The target was a DnaA-related protein from Gammaproteobacteria, possibly a single domain of it. Its binding site was a largely hydrophobic patch of β-strands, flanked by helices and loops bearing several charged side chains.

Target sequence: MIDQLPLRVQLREETTFANFYGGNNITLLKALNELLEGKGESFIYLWGEPSVGRTHLLQACCHTMNNRSLEAMYLPLKTPQLAPSILQGLESKPLICIDDIDAVLSQPDWEEALLHFYNRVRESQVKLVIAGNYVPPQLNCQLADLRSRLSWGLVFQVIGLTDAEKIKALQMRAHDRGFELSDEVGQFLLRHYPRDMSALFNLLDKLDQASLIAQRKLTVPFVKEVLNISLPTSGKD

The starting design, a 75-residue minibinder: SRKINLPYARNKNGQMLFIEAEVDGDDDDDDDDAPVTITARVFGTDESFKVKFTLGEVNAMTITELRDAVLARIQ

Computed backbone of the complex, before any changes:
């Protein structure tokens, strides 16, 4: 039986700050940059519903540190078969990003390990970013000391983009690449594909390249062809 | 006017404060003297406080310094 898996977290290449549409999160981005530069608070807690961009921001922090030749750890707590002992020794790294804290709350061994981990981080020069679903007073966290600790740094809500804002972001990206994305195609992409913006930007880049190769405009039928979705019957588009 | 998302804060009693900022004036106003109204609402209550800054003050501070300045003005 493996008590603890070797943790090698693969960051998605596209989850950079450059690929994060700021929207109503400009001050959060400033705070994260300040943290990464060693200014201000060394702990930020992010909260919001899944898919508002929390994972993107955590991985973006890690990418930034890696680009500076500094170590970073991204630890998604939804990882199956993960034991609390994974937290041992993490405080030796300059940046620790903990995702999905809700997945382990109300488990006494995890809550105790996280509290002790937080206290060790406070005694070191480590930068810490934690993400969860709710503001700390609303977390399903039984250990009051842990719940309180999660409020000791900066506490930010990650503000999700509306569907209209996502379409606008895609259109701005298309324009920057030298082509136009219609509202119709934008709505089609949102309806049929993952809603995370970095994946949508990568999809847009693929569609641009396919459009240039095929010498065809980006229409819903063309997009369906490129993405291997069932097409409408011929002659009735 | 426009809204600025700010970090939540904790007062000296340990209560969480929702903090929201609004810049008064036109959207294209870059004046350092433009007023910024910050509303802090105590989580789980109807209690709130309003404090004022200038845009120049806000821009000159780190986010941590701004949070601390807000707390200092409402305590």

All structures and changes in binding described here came from computation, not experiment.

At the centre of the starting interface, binder Pro7 lay against target Leu154 and Phe156, while binder Tyr8 paired its backbone with target Val155. On one flank, binder Met16 and Phe43 met target Pro137. On the other, the binder's second helix set Ile63 against target Lys30 and Ala31, and Arg67 against target Glu41. This design served as the initial running best, and each mutant was built from, and compared with, the running best at the time.

Changing methionine 16 to tyrosine made predicted binding much weaker. In the binder's third strand, methionine had rested on target Pro137 and Ser151. The mutant could not be placed reliably, perhaps because a rigid ring fitted poorly among the existing neighbours.

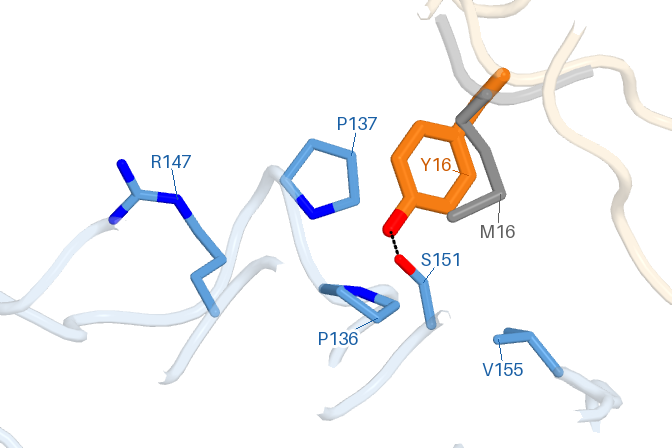
Methionine 16 (gray) to tyrosine (orange), with target residues including Pro137 and Ser151 in blue. Each close-up shows one of several predicted models, with close polar atoms joined by dashes; the discussion ignores those that don't recur across predictions.

The mutant with arginine 67 to phenylalanine ranked far lower. Arginine had formed a salt bridge with target Glu41, hydrogen-bonded to the Gly153 backbone and touched Leu154. A phenyl ring could supply neither polar interaction, which probably explained why no dependable complex emerged.

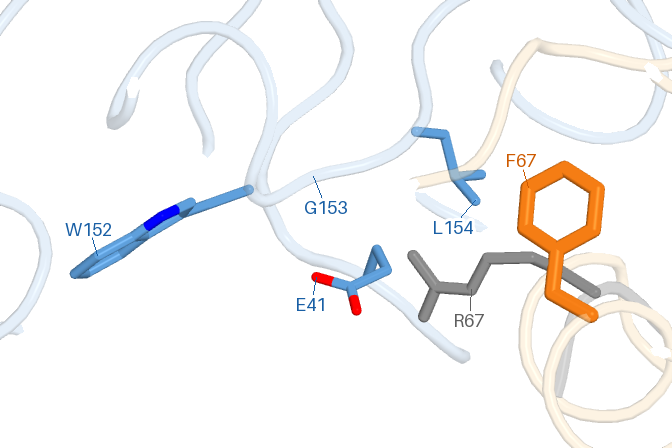
Arginine 67 to phenylalanine, overlaid on the earlier pose, near target Glu41, Gly153 and Leu154.

Tyrosine 8 to glutamate was far inferior by the score. The ring of this loop residue had covered target Trp47, Val135 and Val155. The mutant's position was uncertain, suggesting that this cover could not be given up for a charge without compensation.

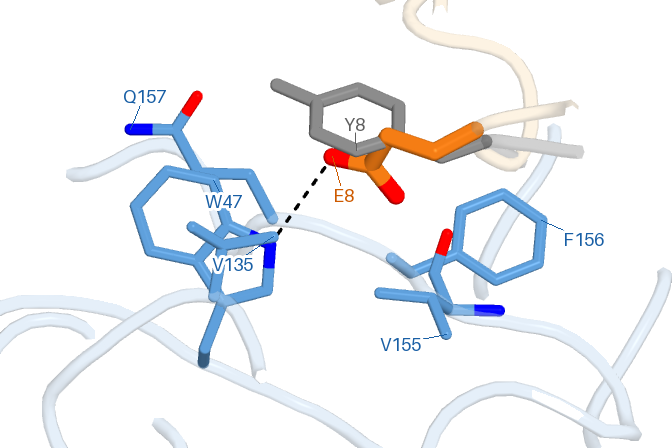
Tyrosine 8 to glutamate beside target Trp47, Val135 and Val155.

With asparagine 5 to glutamine, in the first strand, predicted binding was weaker. The longer residue kept the hydrogen bonds to target Thr27 and the Gln157 backbone, added one to the Leu28 backbone and reached Phe156. These contacts did not explain the decline.

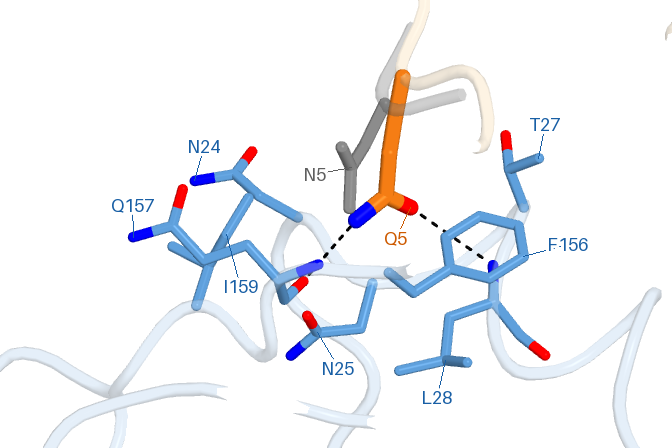
Asparagine 5 to glutamine among target Thr27, Leu28, Phe156 and Gln157.

Combining threonine 62 to glycine with arginine 67 to threonine gave a much lower rank. Binder Thr62, just before the second helix, had leaned on target Glu34. Glycine removed that side chain, and threonine at 67 lacked the charge and reach to pair with target Glu41. Either loss might have accounted for the unresolved binding mode.

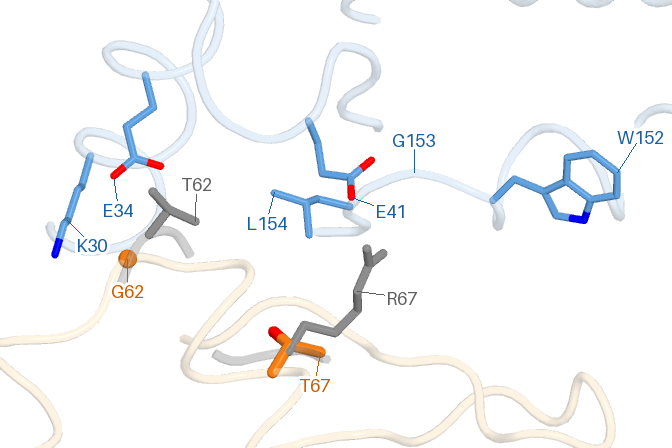
Threonine 62 to glycine and arginine 67 to threonine, with target Glu34 and Glu41.

Phenylalanine 43 to tyrosine, together with arginine 67 to aspartate, greatly weakened predicted binding. The binder's loop residue Phe43 had contacted target Pro137 and Gln138, but the new contacts could not be trusted. Repulsion between aspartate and target Glu41 was plausible, although the two replacements were not separated.

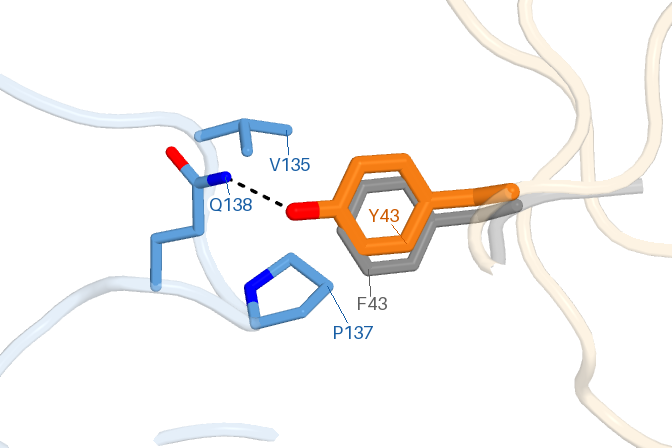
Phenylalanine 43 to tyrosine near target Val135, Pro137 and Gln138.

A mutant carrying arginine 10 to leucine and isoleucine 19 to leucine ranked lower. Position 10, in the second strand, still touched target Ser151, and position 19, in the third, had no lasting target contact in either form. The cost may have been indirect, since hydrogen bonds from binder Asn5 to target Gln157 and from binder Met61 to target Lys30 disappeared.

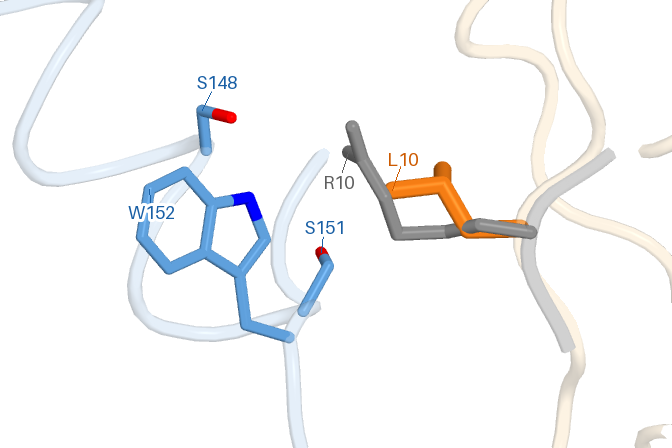
Arginine 10 to leucine beside target Ser148, Ser151 and Trp152.

Asparagine 5 to glutamine with arginine 10 to tyrosine was inferior by the score. Tyrosine added a hydrogen bond to target Ser151, but position 5 lost its bond to target Gln157. Binder Ile63 also left target Phe156, and binder Thr64 lost its bond to the target Glu41 backbone. The losses apparently outweighed the gains.

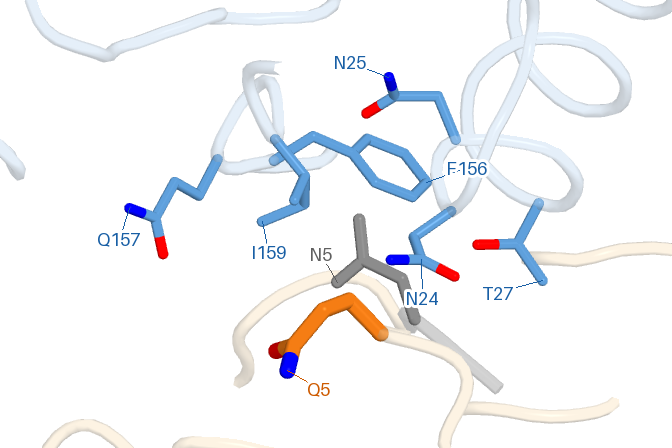
Asparagine 5 to glutamine near target Thr27, Phe156 and Gln157.

Predicted binding was far weaker after arginine 10 to proline and methionine 16 to proline. Both original residues had touched target Ser151, and no credible arrangement was found without them. Proline lacks a backbone amide hydrogen and probably disturbed the binder's strands.

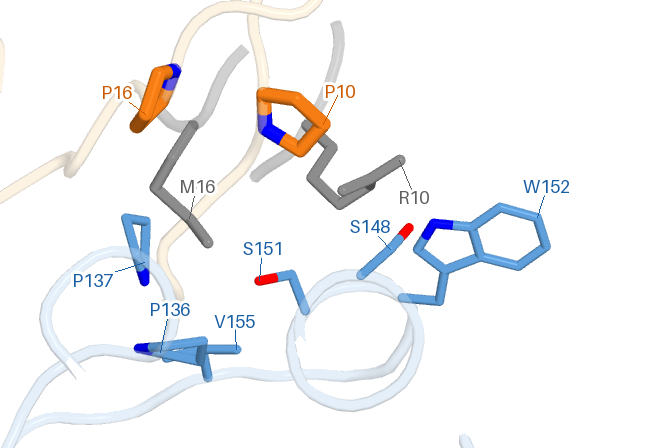
Arginine 10 and methionine 16 each changed to proline, with target Pro137 and Ser151.

Tyrosine 8 to glutamine, paired with asparagine 59 to aspartate, ranked lower. Glutamine retained the backbone pairing and hydrogen-bonded to target Trp47 and Gln157, but no longer reached Val135. Position 59, in the first helix, gave up a glancing contact with target Lys30, while nearby binder Met61 and Thr62 parted from target Lys30 and Glu34. Either replacement could have been responsible.

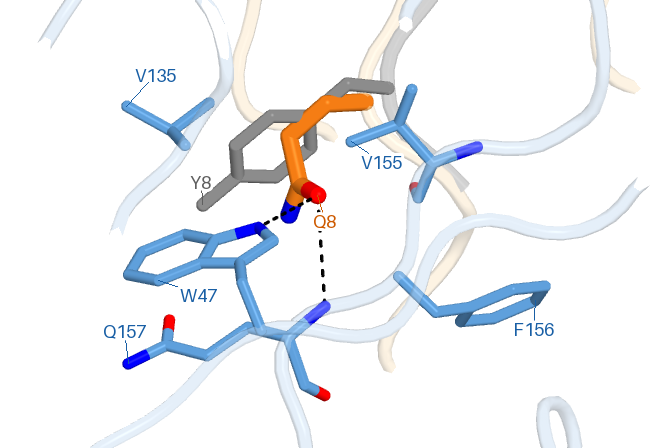
Tyrosine 8 to glutamine among target Trp47, Val135, Val155 and Gln157.

The combination of asparagine 5 to isoleucine and tyrosine 8 to phenylalanine weakened predicted binding. Phenylalanine preserved the contacts of tyrosine, whereas isoleucine touched target Ile159 but lost the hydrogen bond to Gln157. That loss may have mattered, as may the shift of binder Phe43 from target Pro137 and Gln138 to Trp47 and Val135.

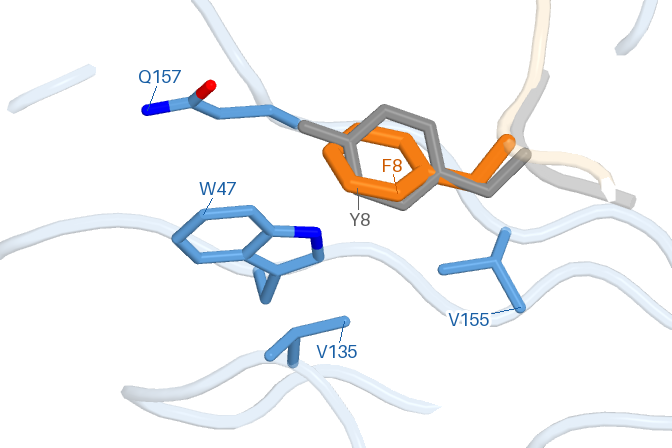
Tyrosine 8 to phenylalanine beside target Trp47, Val135 and Val155.

Lysine 50 to glutamate ranked higher and became the running best. Neither residue at this fifth-strand position made a persistent target contact, although binder Ile63 gained one with target Thr27. The charge reversal may have acted at a distance or within the binder; the contacts left the cause unclear.

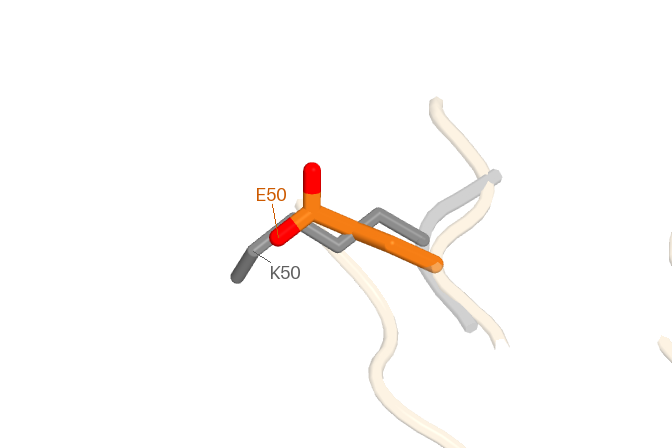
Lysine 50 to glutamate, with no target residue near enough to show.

Adding asparagine 5 to glutamine and isoleucine 63 to methionine strengthened predicted binding, and both were kept alongside Glu50. Glutamine maintained the hydrogen bonds to target Thr27 and Gln157 while lying against Phe156 and Gln157. Methionine, like isoleucine, nestled among target Thr27, Lys30, Ala31 and Phe156. Because glutamine alone had ranked lower, flexible methionine may have fitted better or helped accommodate it, but methionine was never tested separately.

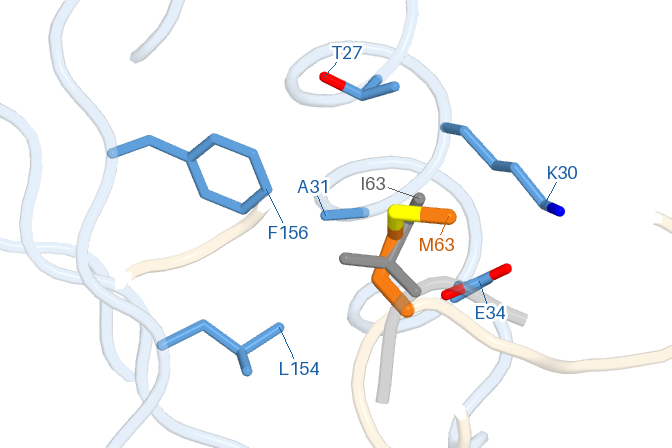
Isoleucine 63 to methionine among target Thr27, Lys30, Ala31 and Phe156.

The mutant with proline 7 to glutamate and phenylalanine 43 to tyrosine was greatly inferior by the score. Tyrosine gained a contact with target Val135 and a hydrogen bond to Gln138, while loop position 7 kept target Phe156 but lost Leu154. Exchanging a rigid, nonpolar residue for a charge on this hydrophobic patch was a likely cause, though tyrosine could not be cleared.

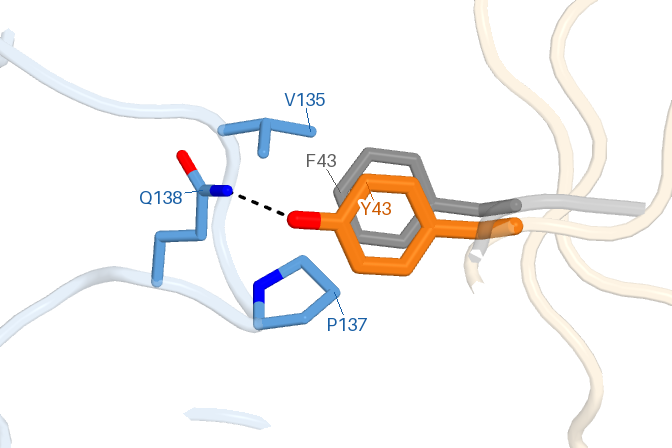
Phenylalanine 43 to tyrosine alongside target Val135, Pro137 and Gln138.

Tyrosine 8 to glutamate with methionine 16 to tyrosine was superior by the score, giving a new running best. Glutamate kept the backbone pairing with target Val155 and hydrogen-bonded to Trp47, but left Val135. The new tyrosine covered target Val135 and Pro137, giving up methionine's contact with Ser151. Each replacement alone had ranked far lower in the starting design, so the pair appeared complementary: removing one ring may have made room for another that restored the hydrophobic cover. The replacements already adopted could also have contributed.

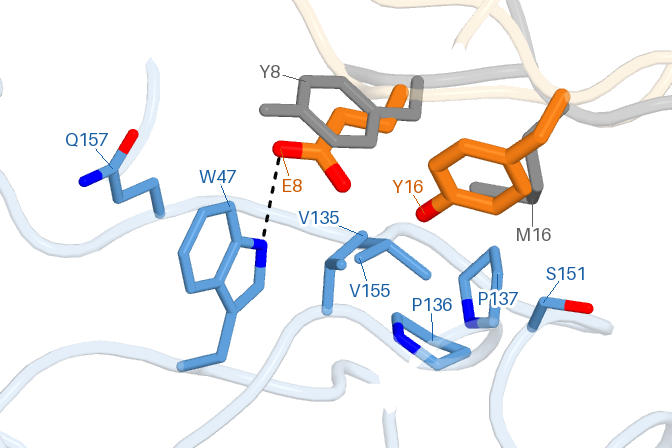
Tyrosine 8 to glutamate and methionine 16 to tyrosine, with target Trp47, Val135, Pro137 and Val155.

Changing tyrosine 16 to proline lowered the rank sharply. The ring over target Val135 and Pro137 was gone, the binder's third strand was probably distorted, and the complex could not be modelled reliably.

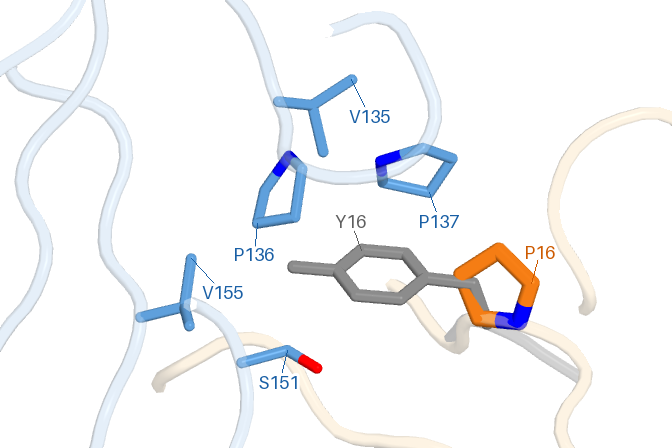
Tyrosine 16 to proline, overlaid on the earlier pose, near target Val135 and Pro137.

With methionine 61 to alanine and threonine 62 to serine, predicted binding was much weaker. In this loop, Met61 had bonded to target Lys30 through its backbone, and Thr62 had touched target Glu34. The mutant's placement was uncertain. Since alanine offered the same backbone, the larger side chains may have been needed to hold the loop in shape.

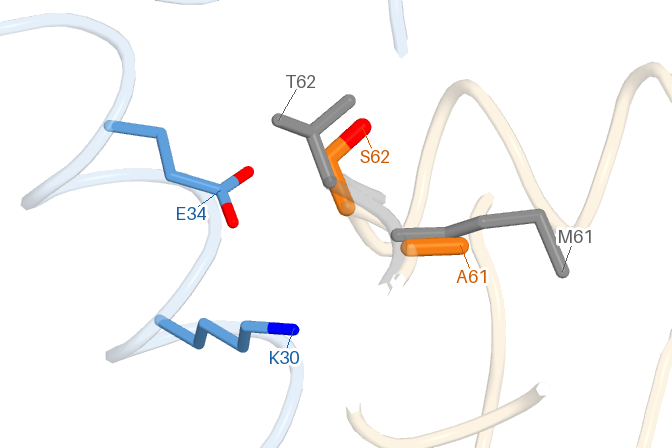
Methionine 61 to alanine and threonine 62 to serine beside target Lys30 and Glu34.

The overall best carried asparagine 5 to glutamine, tyrosine 8 to glutamate, methionine 16 to tyrosine, lysine 50 to glutamate and isoleucine 63 to methionine. It ranked far higher than the start, and its interface was predicted with confidence.

Final sequence: SRKIQLPEARNKNGQYLFIEAEVDGDDDDDDDDAPVTITARVFGTDESFEVKFTLGEVNAMTMTELRDAVLARIQ

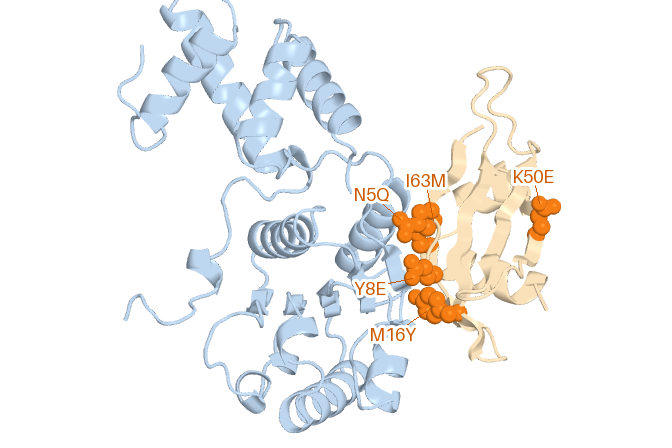
The final complex, with the target pale blue, the binder pale orange and the replaced side chains as orange spheres.

The predictions favored a binder that paired its backbone with target Val155 and covered the surrounding hydrophobic surface. Binder Pro7 supplied nonpolar contact with target Leu154 and Phe156, while the binder's aromatic Tyr16, Phe18 and Phe43 spanned target Trp47, Val135 and Pro137. Glutamate at 8, bonded to target Trp47, was favored in company with tyrosine at 16. Likewise, glutamine at 5, offering an amide to the target Gln157 backbone, was favored alongside hydrophobic methionine at 63. The preferred design also kept a long, positive arginine at 67 for target Glu41, retained binder Met61 and Thr62, and carried glutamate at 50, outside the interface.

The predictions disfavored mutants that put proline in the binder's strands, removed Arg67, shortened the side chains at 61 and 62, or combined a charge at 7 with tyrosine at 43. Extra hydrogen bonds did not ensure a higher rank, and replacements that ranked lower singly could rank higher together.